Side-chain swaps in an antibody Fv modelled against the ferredoxin subunit of naphthalene 1,2-dioxygenase

The surface covered by the binder was a patch of strands and adjoining loops, with polar and charged side chains set among hydrophobic ones. It belonged to the ferredoxin subunit of the naphthalene 1,2-dioxygenase system from Burkholderiales. All structures were predicted, and every effect reported here came from a computed assessment of the interface, not from a measurement.

The target sequence was: MNWIKVASAQELSNDEAKTVNVAGHGVALFRIDDEFFATDSMCTHATALLSEGYIEDGCVECPLHQGRFDVRTGRAMCAPVTVDLRTHTVKREGDDIYVLSPASP

The starting antibody Fv was: VH: QVQLQESGPGLVKPSQTLSLTCSFSGFSLSISKFSVGWIRQPSGKGLEWLAHIRKNDVAFYNPSLKSRLTISKDTSKNQVSLKITSVTAADTAVYFCARLRVSENALDSWGQGTLVTVSS VL: DIQMTQSTSSLSASVGDRVTITCRASQSVHDALNWYQQKPGKAVKLLIYWADRLQSGVPSRFSGSGSGTDYTLTISSLQQEDFATYFCQQKFETPYTFGQGTKLEIK

The two are predicted to dock like this:
């Protein structure tokens, strides 16, 4: 398992997100109230990137439909989504944002 | 029918600010379904994505240019504007605006483009 | 940044030919890959989105395929109006980069 630098903190304002690759895995990186959080990049219900979704009150809305997820926990909050997002561990060191990747085989 | 049209200054001197306007019809930025973005193409070269903007003024920028770019919108006029500060000859290009269909993450309708030349 | 490479910058073909244009990403783009057609003096046209989904109003002779880092646009039977430059674009990770283009020319 390795820490992968994915962004500088200045790349995101609050309620913004971007998609990043973490060792070949697609991850959505969010900034909420000056803290960073990460989930899988794709909505669990449909083919859509969550980084393009509307963010409000710590939740992200899938851009294809109105399903919402809690960004901090990955929990599916309402229909049509029923499956939680996988979350990923994030750390910040100064301006550098890292995501913990799974261990290589 | 979806239409987008770019307007800009044609000629800009180095170090000045380039201002572009996209006027569009057939859709609205007041809903989350659509965004408008800017792409440029230097003569005989490839396309470069610059920025796009969504409802509530949420903006996305090419990171290498972010310090020089400002995108804004006027939803009541169906217009999106782009400013590029401190221009150089490297900013000479045809500038396109295009509609982003957000759920498909695809630029599904483009303007014809407007040439901007940066020359002393 | 994810670089998109179209290894062929120019390709000559005749009407009726099957044409394949390739696009390679420096990292996986997870099917977030679009194809566009550009002709001089014309608005750019979306052909394919999400790697293999045909845009409404685009003829069925166009198709897309691929996954991961390697993607392909295919024109099954080339028509005279298909002579143009074709660009791929990844829409996975900012900056949303384009390939340098493949110009399809009449033989």
């Amino acid at each position: 398992m390795n820490w992968i630098k994915v962004a500088s903190a200045q790349e995101l304002s609050n309620d913004e997100a971007k998609t990043v690759n973490v060792a070949g895995h697609g991850v959505a990186l969010f900034r909420i109230d000056d803290e960073f959080f990460a989930t899988d990049s794709m909505c669990t219900h449909a083919t859509a990137l969550l980084s393009e979704g509307y963010i409000e009150d710590g939740c992200v809305e899938c851009p294809l439909h109105q399903g919402r997820f809690d960004v901090r926990t990955g929990r599916a909050m309402c229909a049509p989504v029923t499956v939680d997002l996988r979350t990923h561990t994030v750390k910040r060191e100064g301006d550098d944002i890292y995501v913990l990747s799974p261990a290589s085989p | 029918q979806v239409q987008l049209q770019e307007s800009g200054p044609g000629l800009v001197k180095p170090s000045q600010t380039l201002s572009l306007t996209c006027s569009f019809s057939g859709f609205s930025l007041s809903i989350s379904k659509f965004s408008v973005g800017w792409i440029r193409q230097p003569s005989g070269k490839g396309l470069e994505w610059l920025a796009h903007i969504r409802k509530n003024d949420v903006a996305f920028y090419n990171p290498s240019l972010k310090s020089r770019l400002t995108i804004s919108k006027d939803t009541s006029k169906n217009q999106v504007s782009l400013k590029i500060t401190s221009v150089t000859a490297a900013d000479t290009a045809v500038y396109f605006c295009a509609r982003l269909r957000v759920s498909e993450n695809a630029l599904d309708s483009w303007g014809q483009g407007t040439l901007v030349t940066v020359s002393s | 940044d994810i670089q998109m490479t179209q290894s062929t910058s120019s390709l000559s073909a005749s009407v009726g030919d099957r044409v394949t244009i390739t696009c390679r990403a420096s990292q996986s783009v997870h099917d977030a890959l679009n194809w566009y057609q550009q002709k001089p003096g014309k608005a750019v046209k979306l052909l394919i989105y999400w790697a293999d989904r045909l845009q409404s109003g685009v003829p069925s002779r166009f198709s897309g395929s691929g996954s991961g880092t390697d993607y392909t646009l295919t024109i099954s039977s080339l028509q005279q109006e298909d002579f143009a430059t074709y660009f791929c674009q990844q829409k996975f990770e900012t900056p949303y980069t384009f390939g340098q283009g493949t110009k399809l020319e009449i033989k």

Binder residues carry the prefix H: for the heavy chain or L: for the light chain, and target residues have no prefix. Numbering runs sequentially along each chain and follows no antibody scheme. Each trial was made from, and compared with, the best design up to that point, called the parent.

In trial 1, H:asparagine 56 to aspartate, H:valine 102 to phenylalanine and L:phenylalanine 92 to leucine gave a mutant that looked, in prediction, like a large step backward. In the parent, L:Phe92 of CDR-L3 lay against Thr19, Asn21, Gly26 and Leu49, and its backbone hydrogen-bonded to Thr19. H:Asn56 of CDR-H2 hydrogen-bonded to Tyr54, while H:Val102 of CDR-H3 only grazed Glu52 and Pro63. The variant could not be placed reliably on the target. Leucine may have covered the patch less well than a flat aromatic ring, but the three swaps could not be judged separately.

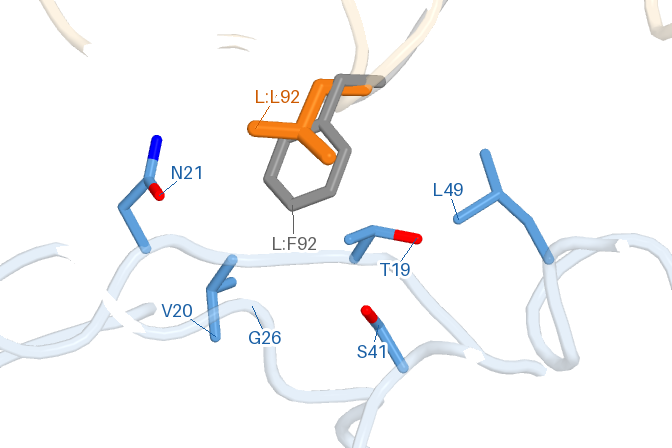
The swap of L:phenylalanine 92 (gray) to leucine (orange) is overlaid on the parent's pose, with target residues including Thr19, Asn21, Gly26 and Leu49 in blue. Each close-up shows one of several predicted models, with close polar atoms joined by dashes; the text follows the consensus of the predictions, so the two can differ.

In trial 2, where L:glutamate 93 to glutamine was made alone, the predicted affinity climbed. This CDR-L3 glutamate had rested on Thr19 and Val20 and hydrogen-bonded to the backbone of Asn21. Glutamine instead lay along Lys18 and bonded to the backbone of Thr19, while neighbouring L:Phe92 exchanged its contact with Leu49 for one with Val20. An amide can both donate and accept hydrogen bonds and is easier to strip of water than a carboxylate, which may have suited the exposed backbone of this strand. The swap was carried forward.

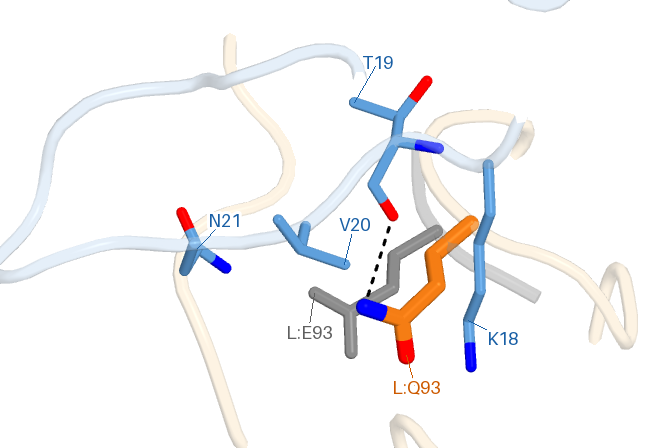
L:glutamate 93 to glutamine is shown with target Lys18, Thr19, Val20 and Asn21.

Introduced into the parent in trial 3, H:asparagine 56 to arginine, L:alanine 32 to glycine and L:threonine 94 to tyrosine produced a large loss in predicted binding. H:Asn56 had both bonded to and leaned on Tyr54, whereas L:Ala32 in CDR-L1 and L:Thr94 in CDR-L3 had only brushed Leu49 and Lys18, respectively. No dependable pose emerged. Crowding by the larger side chains and loosening of CDR-L1 by glycine were both plausible causes, and the parent was kept.

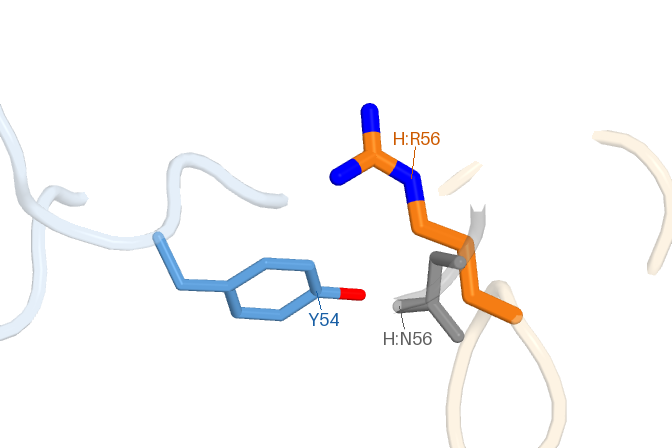
H:asparagine 56 to arginine is shown with target Tyr54.

Trial 4 combined H:arginine 54 to lysine with H:asparagine 105 to arginine, and the modelled mutant looked like a major setback. H:Arg54 in CDR-H2 had lain against Glu52, forming a salt bridge to its side chain and a hydrogen bond to its backbone. H:Asn105 in CDR-H3 had scarcely reached the same residue. The variant's position on the target was uncertain. Lysine may have failed to reproduce the bonding geometry of arginine, or the new arginine may have lacked room. Neither swap was retained.

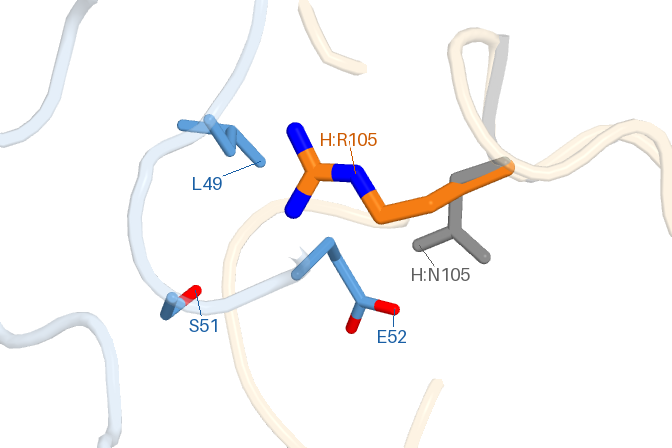
H:asparagine 105 to arginine is overlaid on the parent's pose, with target Leu49, Ser51 and Glu52.

When H:asparagine 56 to aspartate and L:glutamine 93 to glutamate were made in trial 5, the computed affinity fell. H:Asp56 still rested on Tyr54 but lost the hydrogen bond. L:Glu93 gave up the contacts with Lys18 and the Thr19 backbone and only skimmed Thr19, Val20 and Asn21. Because this reversed the swap of trial 2, the light-chain change probably explained at least part of the loss, leaving the aspartate's share unknown. The parent stood.

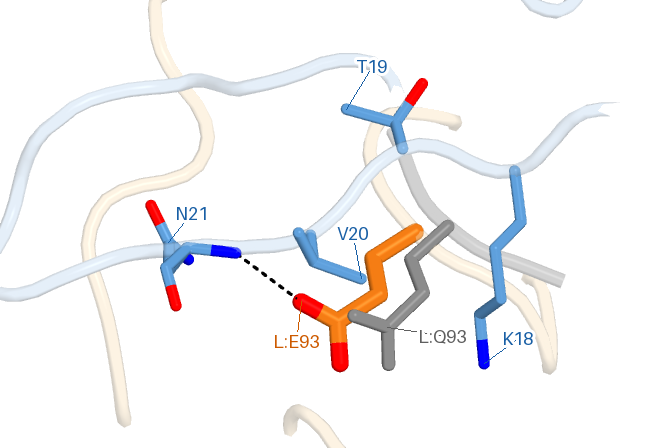
L:glutamine 93 to glutamate is shown beside target Lys18, Thr19, Val20 and Asn21.

In trial 6, introducing H:asparagine 105 to lysine and L:threonine 94 to proline produced a steep loss in modelled binding. The original residues had made only marginal contact, with Glu52 and Lys18 respectively, and the variant had no trustworthy pose, so contacts did not explain the result. Proline may have distorted CDR-L3. A long basic side chain in place of H:Asn105 had now twice accompanied a large loss, though never as the sole swap. Both changes were discarded.

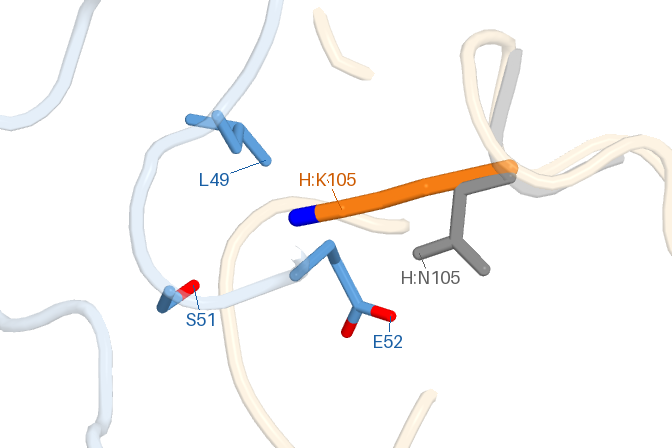
H:asparagine 105 to lysine is superimposed on the parent's pose, with target Leu49, Ser51 and Glu52.

The mutant of trial 7, carrying L:serine 28 to arginine, L:arginine 53 to glutamate and L:tyrosine 96 to histidine, looked like a step backward in the prediction. L:Arg28 in CDR-L1 preserved the hydrogen bond from its backbone to Asn21 and added packing against Gly24. In CDR-L2, L:Glu53 lost the arginine's faint contact with Thr47. L:His96 in CDR-L3 still bonded to Glu52 but no longer pressed against it, and H:Asn56 lost its packing with Tyr54. Looser contact around Glu52 and Tyr54 may have outweighed the addition at Gly24. The parent was unchanged.

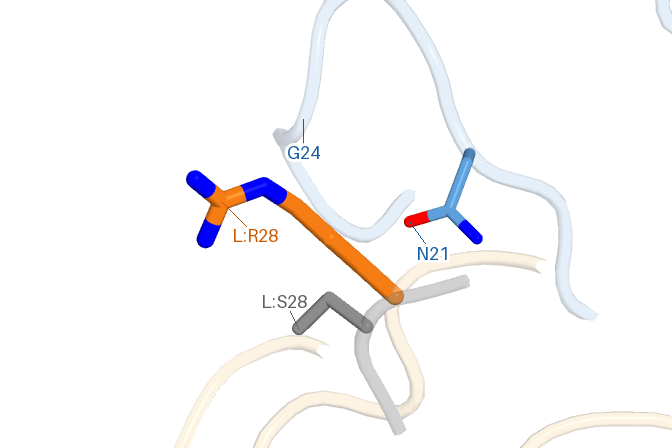
L:serine 28 to arginine is shown with target Asn21 and Gly24.

With H:serine 32 to aspartate and L:arginine 53 to lysine in trial 8, the expected affinity rose. The heavy-chain position, in CDR-H1, made no consistent contact with the target before or after the swap, and L:Lys53 lost the arginine's glancing contact with Thr47. The contacts therefore offered no explanation, and neither swap could be credited alone. Both were carried forward.

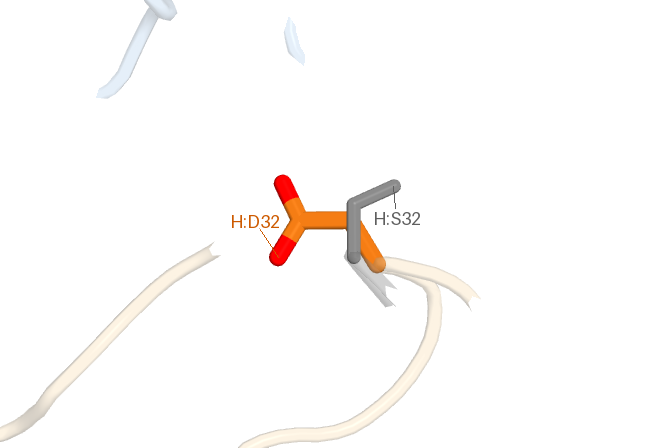
H:serine 32 to aspartate is shown, with no target residue near enough to be drawn.

Placed in this parent in trial 9, H:histidine 52 to phenylalanine and L:lysine 91 to isoleucine produced a large drop in predicted binding. H:His52 in CDR-H2 had hydrogen-bonded to Glu52, and L:Lys91 in CDR-L3 had just reached Leu49. The variant could not be positioned with confidence. Both replacements were nonpolar, so the loss of a hydrogen-bonding ring or of a positive charge may have left the acidic Glu52 less well accommodated. Neither was kept.

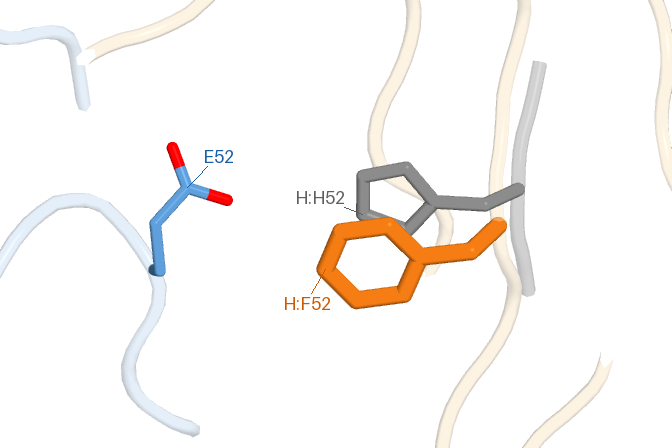
H:histidine 52 to phenylalanine is shown with target Glu52.

Trial 10 paired L:glutamine 27 to tyrosine with L:tryptophan 50 to leucine, and the mutant appeared far weaker in the model. L:Trp50 in CDR-L2 had spanned Met42 and Thr47, whereas leucine reached only Thr47. In CDR-L1, L:Tyr27 lost the glutamine's hydrogen bond to Asn21. The bonds from L:Ser28 and L:His30 to Asn21 also vanished, as did the packing of L:Gln93 against Lys18. This suggested a broad loosening of the light chain's hold, which either swap might have started. The parent was retained.

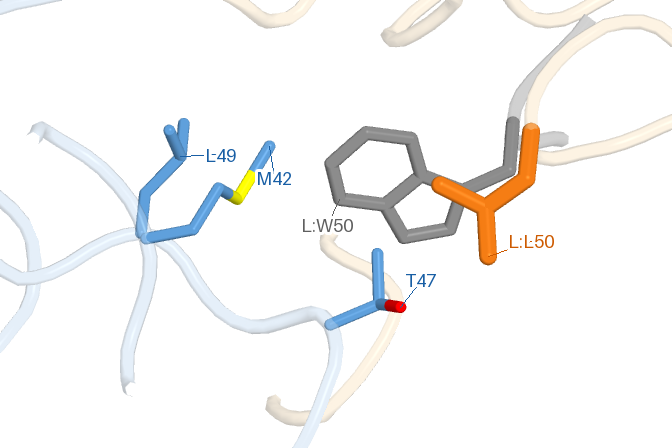
L:tryptophan 50 to leucine is shown with target Met42, Thr47 and Leu49.

Where L:lysine 91 to arginine was made on its own, in trial 11, the predicted affinity increased. Like lysine, arginine only brushed Leu49, and the contact gained was elsewhere, with H:Val102 settling against Pro63. The swap kept the positive charge but spread it over a longer, planar group, which may have helped indirectly by adjusting the position of CDR-H3. This variant became the parent.

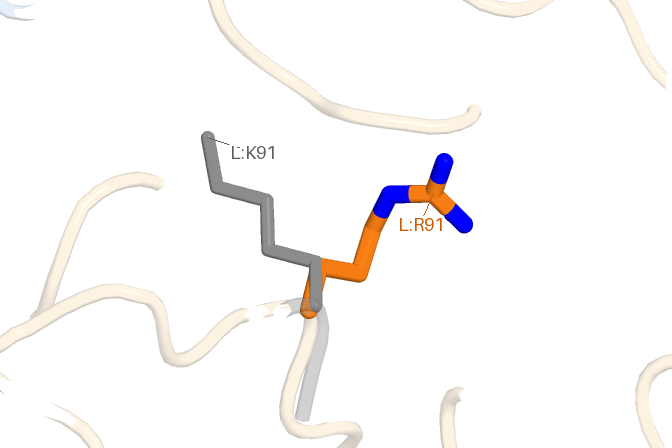
L:lysine 91 to arginine is shown without target residues, none being close enough to draw.

Introduced together in trial 12, H:arginine 101 to aspartate, H:valine 102 to phenylalanine and L:threonine 94 to alanine produced a gain in computed binding. H:Phe102 covered Glu52 as well as Pro63. H:Asp101, like the arginine before it, made no lasting target contact, and L:Ala94 remained at the fringe of Lys18. Elsewhere, H:Arg54 came to rest on Pro63 and L:Arg91 formed a salt bridge with Glu52. Closer enclosure of Glu52 and Pro63 was a likely reason, although no swap was isolated. The same phenylalanine had appeared in trial 1, so that loss probably reflected its companion swaps or the earlier background. All three changes were carried forward.

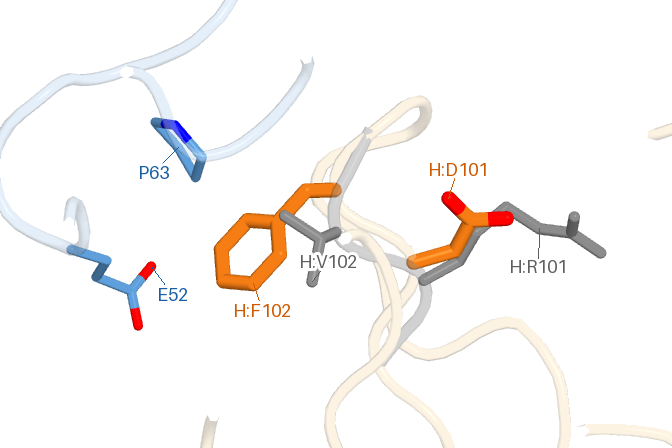
H:valine 102 to phenylalanine and H:arginine 101 to aspartate are shown with target Glu52 and Pro63.

In trial 13, H:arginine 54 to alanine, H:phenylalanine 60 to glutamate and L:histidine 30 to alanine gave a mutant whose predicted binding looked much poorer. H:Ala54 lost the arginine's hold on the Glu52 backbone and Pro63. L:Ala30 lost the histidine's bond to Asn21 and its packing with His25. In CDR-H2, H:Glu60 put a negative charge beside Glu52 where a ring had rested, which was probably repulsive. H:Lys55 lost its contact with Tyr54 and its salt bridge to Glu61, and H:Asn56 lost its bond to Tyr54. New heavy-chain contacts with Gly53, Pro63 and His65 evidently did not compensate, and the variant was dropped.

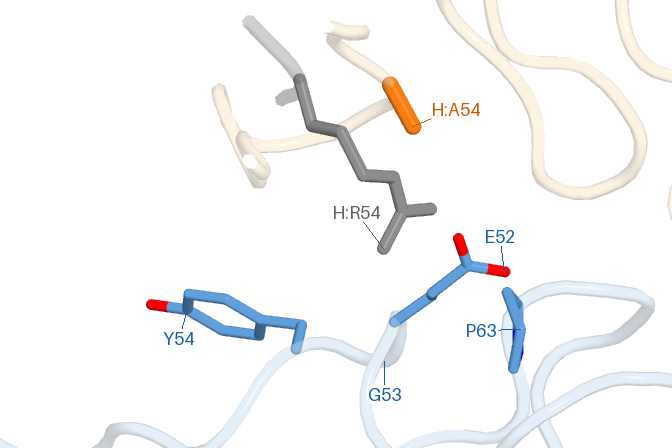
H:arginine 54 to alanine is shown with target Glu52, Gly53, Tyr54 and Pro63.

When H:aspartate 32 to threonine, L:histidine 30 to tyrosine and L:phenylalanine 92 to histidine were made in trial 14, the modelled affinity fell sharply. In this parent, H:Asp32 lay against Gln66, near the like charge of Glu61, whereas threonine only skimmed Cys62 through Gln66. L:Tyr30 contacted Gly24 and His25 and bonded to the His25 backbone instead of Asn21. L:His92 kept the Thr19 contacts and bonded to Asn21, but no longer lay across Val20, Asn21 and Gly26. H:Lys55 and H:Asn56 lost the same contacts as in trial 13. The new hydrogen bonds apparently could not replace what was lost, and the parent stayed.

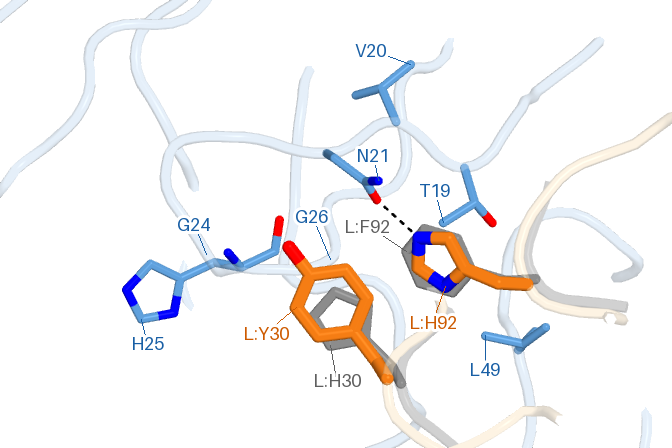
L:phenylalanine 92 to histidine and L:histidine 30 to tyrosine are shown with target Thr19 through Asn21, Gly24 through Gly26, and Leu49.

Introduced alone in trial 15, H:asparagine 56 to phenylalanine produced essentially no net change in predicted binding. Phenylalanine kept the packing against Tyr54 and gave up the hydrogen bond. Either that bond contributed little or contact between the aromatic rings made up for it. The swap was not adopted.

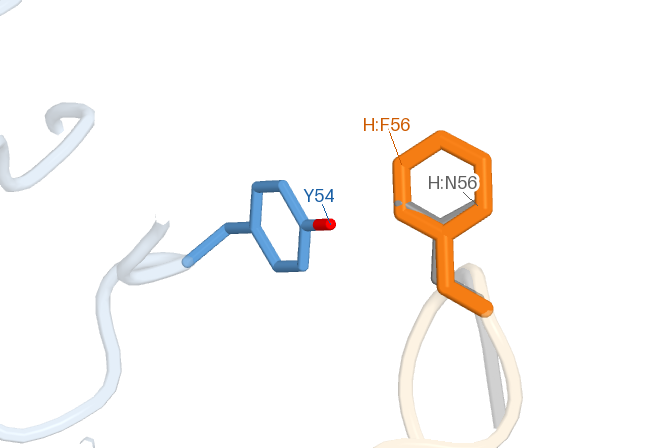
H:asparagine 56 to phenylalanine is shown with target Tyr54.

The best design overall was that of trial 12, which had a confidently modelled interface and was predicted to bind far better than the start. It had acquired H:Asp32, H:Asp101, H:Phe102, L:Lys53, L:Arg91, L:Gln93 and L:Ala94.

Its sequence was: VH: QVQLQESGPGLVKPSQTLSLTCSFSGFSLSIDKFSVGWIRQPSGKGLEWLAHIRKNDVAFYNPSLKSRLTISKDTSKNQVSLKITSVTAADTAVYFCARLDFSENALDSWGQGTLVTVSS VL: DIQMTQSTSSLSASVGDRVTITCRASQSVHDALNWYQQKPGKAVKLLIYWADKLQSGVPSRFSGSGSGTDYTLTISSLQQEDFATYFCQQRFQAPYTFGQGTKLEIK

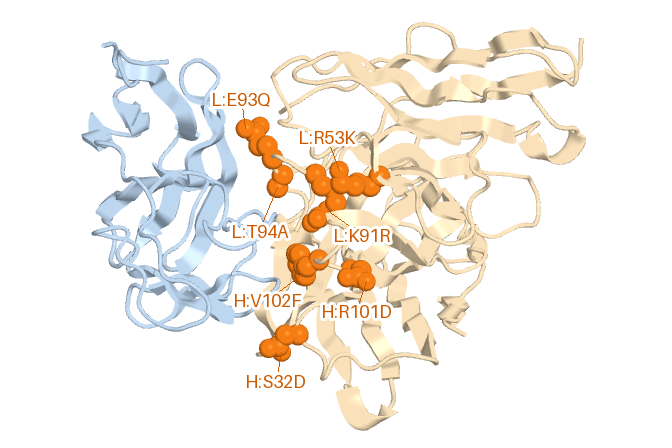
The whole final complex is shown with the target in pale blue, the binder in pale orange and the side chains that differ from the start as orange spheres.

The predictions favored a binder that surrounded Glu52 with positive charge, hydrogen-bond donors and aromatic rings. L:Arg91 supplied the salt bridge, L:Tyr96 and H:Arg54 supplied hydrogen bonds, and H:Phe60 and H:Phe102 supplied packing, the latter extending to Pro63. Nearby, H:Lys55 paired with Glu61 and joined H:Asn56 and H:Val58 against Tyr54, where phenylalanine served about as well as the asparagine. Along the strand from Lys18 to Asn21, the models favored neutral L:Gln93 over glutamate, alongside the broad ring of L:Phe92 and hydrogen bonds to Asn21 from L:Gln27, L:His30 and the L:Ser28 backbone. The large ring of L:Trp50 covered Met42, Thr47 and Leu49.

Only the gains from L:Gln93 and L:Arg91 were isolated by single swaps, so the other preferences were less certain. Within that limit, the predictions favored avoiding acidic side chains beside Glu52, removal of its polar partners, smaller replacements for L:Trp50, L:Phe92 or L:Tyr96, long basic residues in place of H:Asn105, and swaps that broke the bonds between CDR-L1 and Asn21.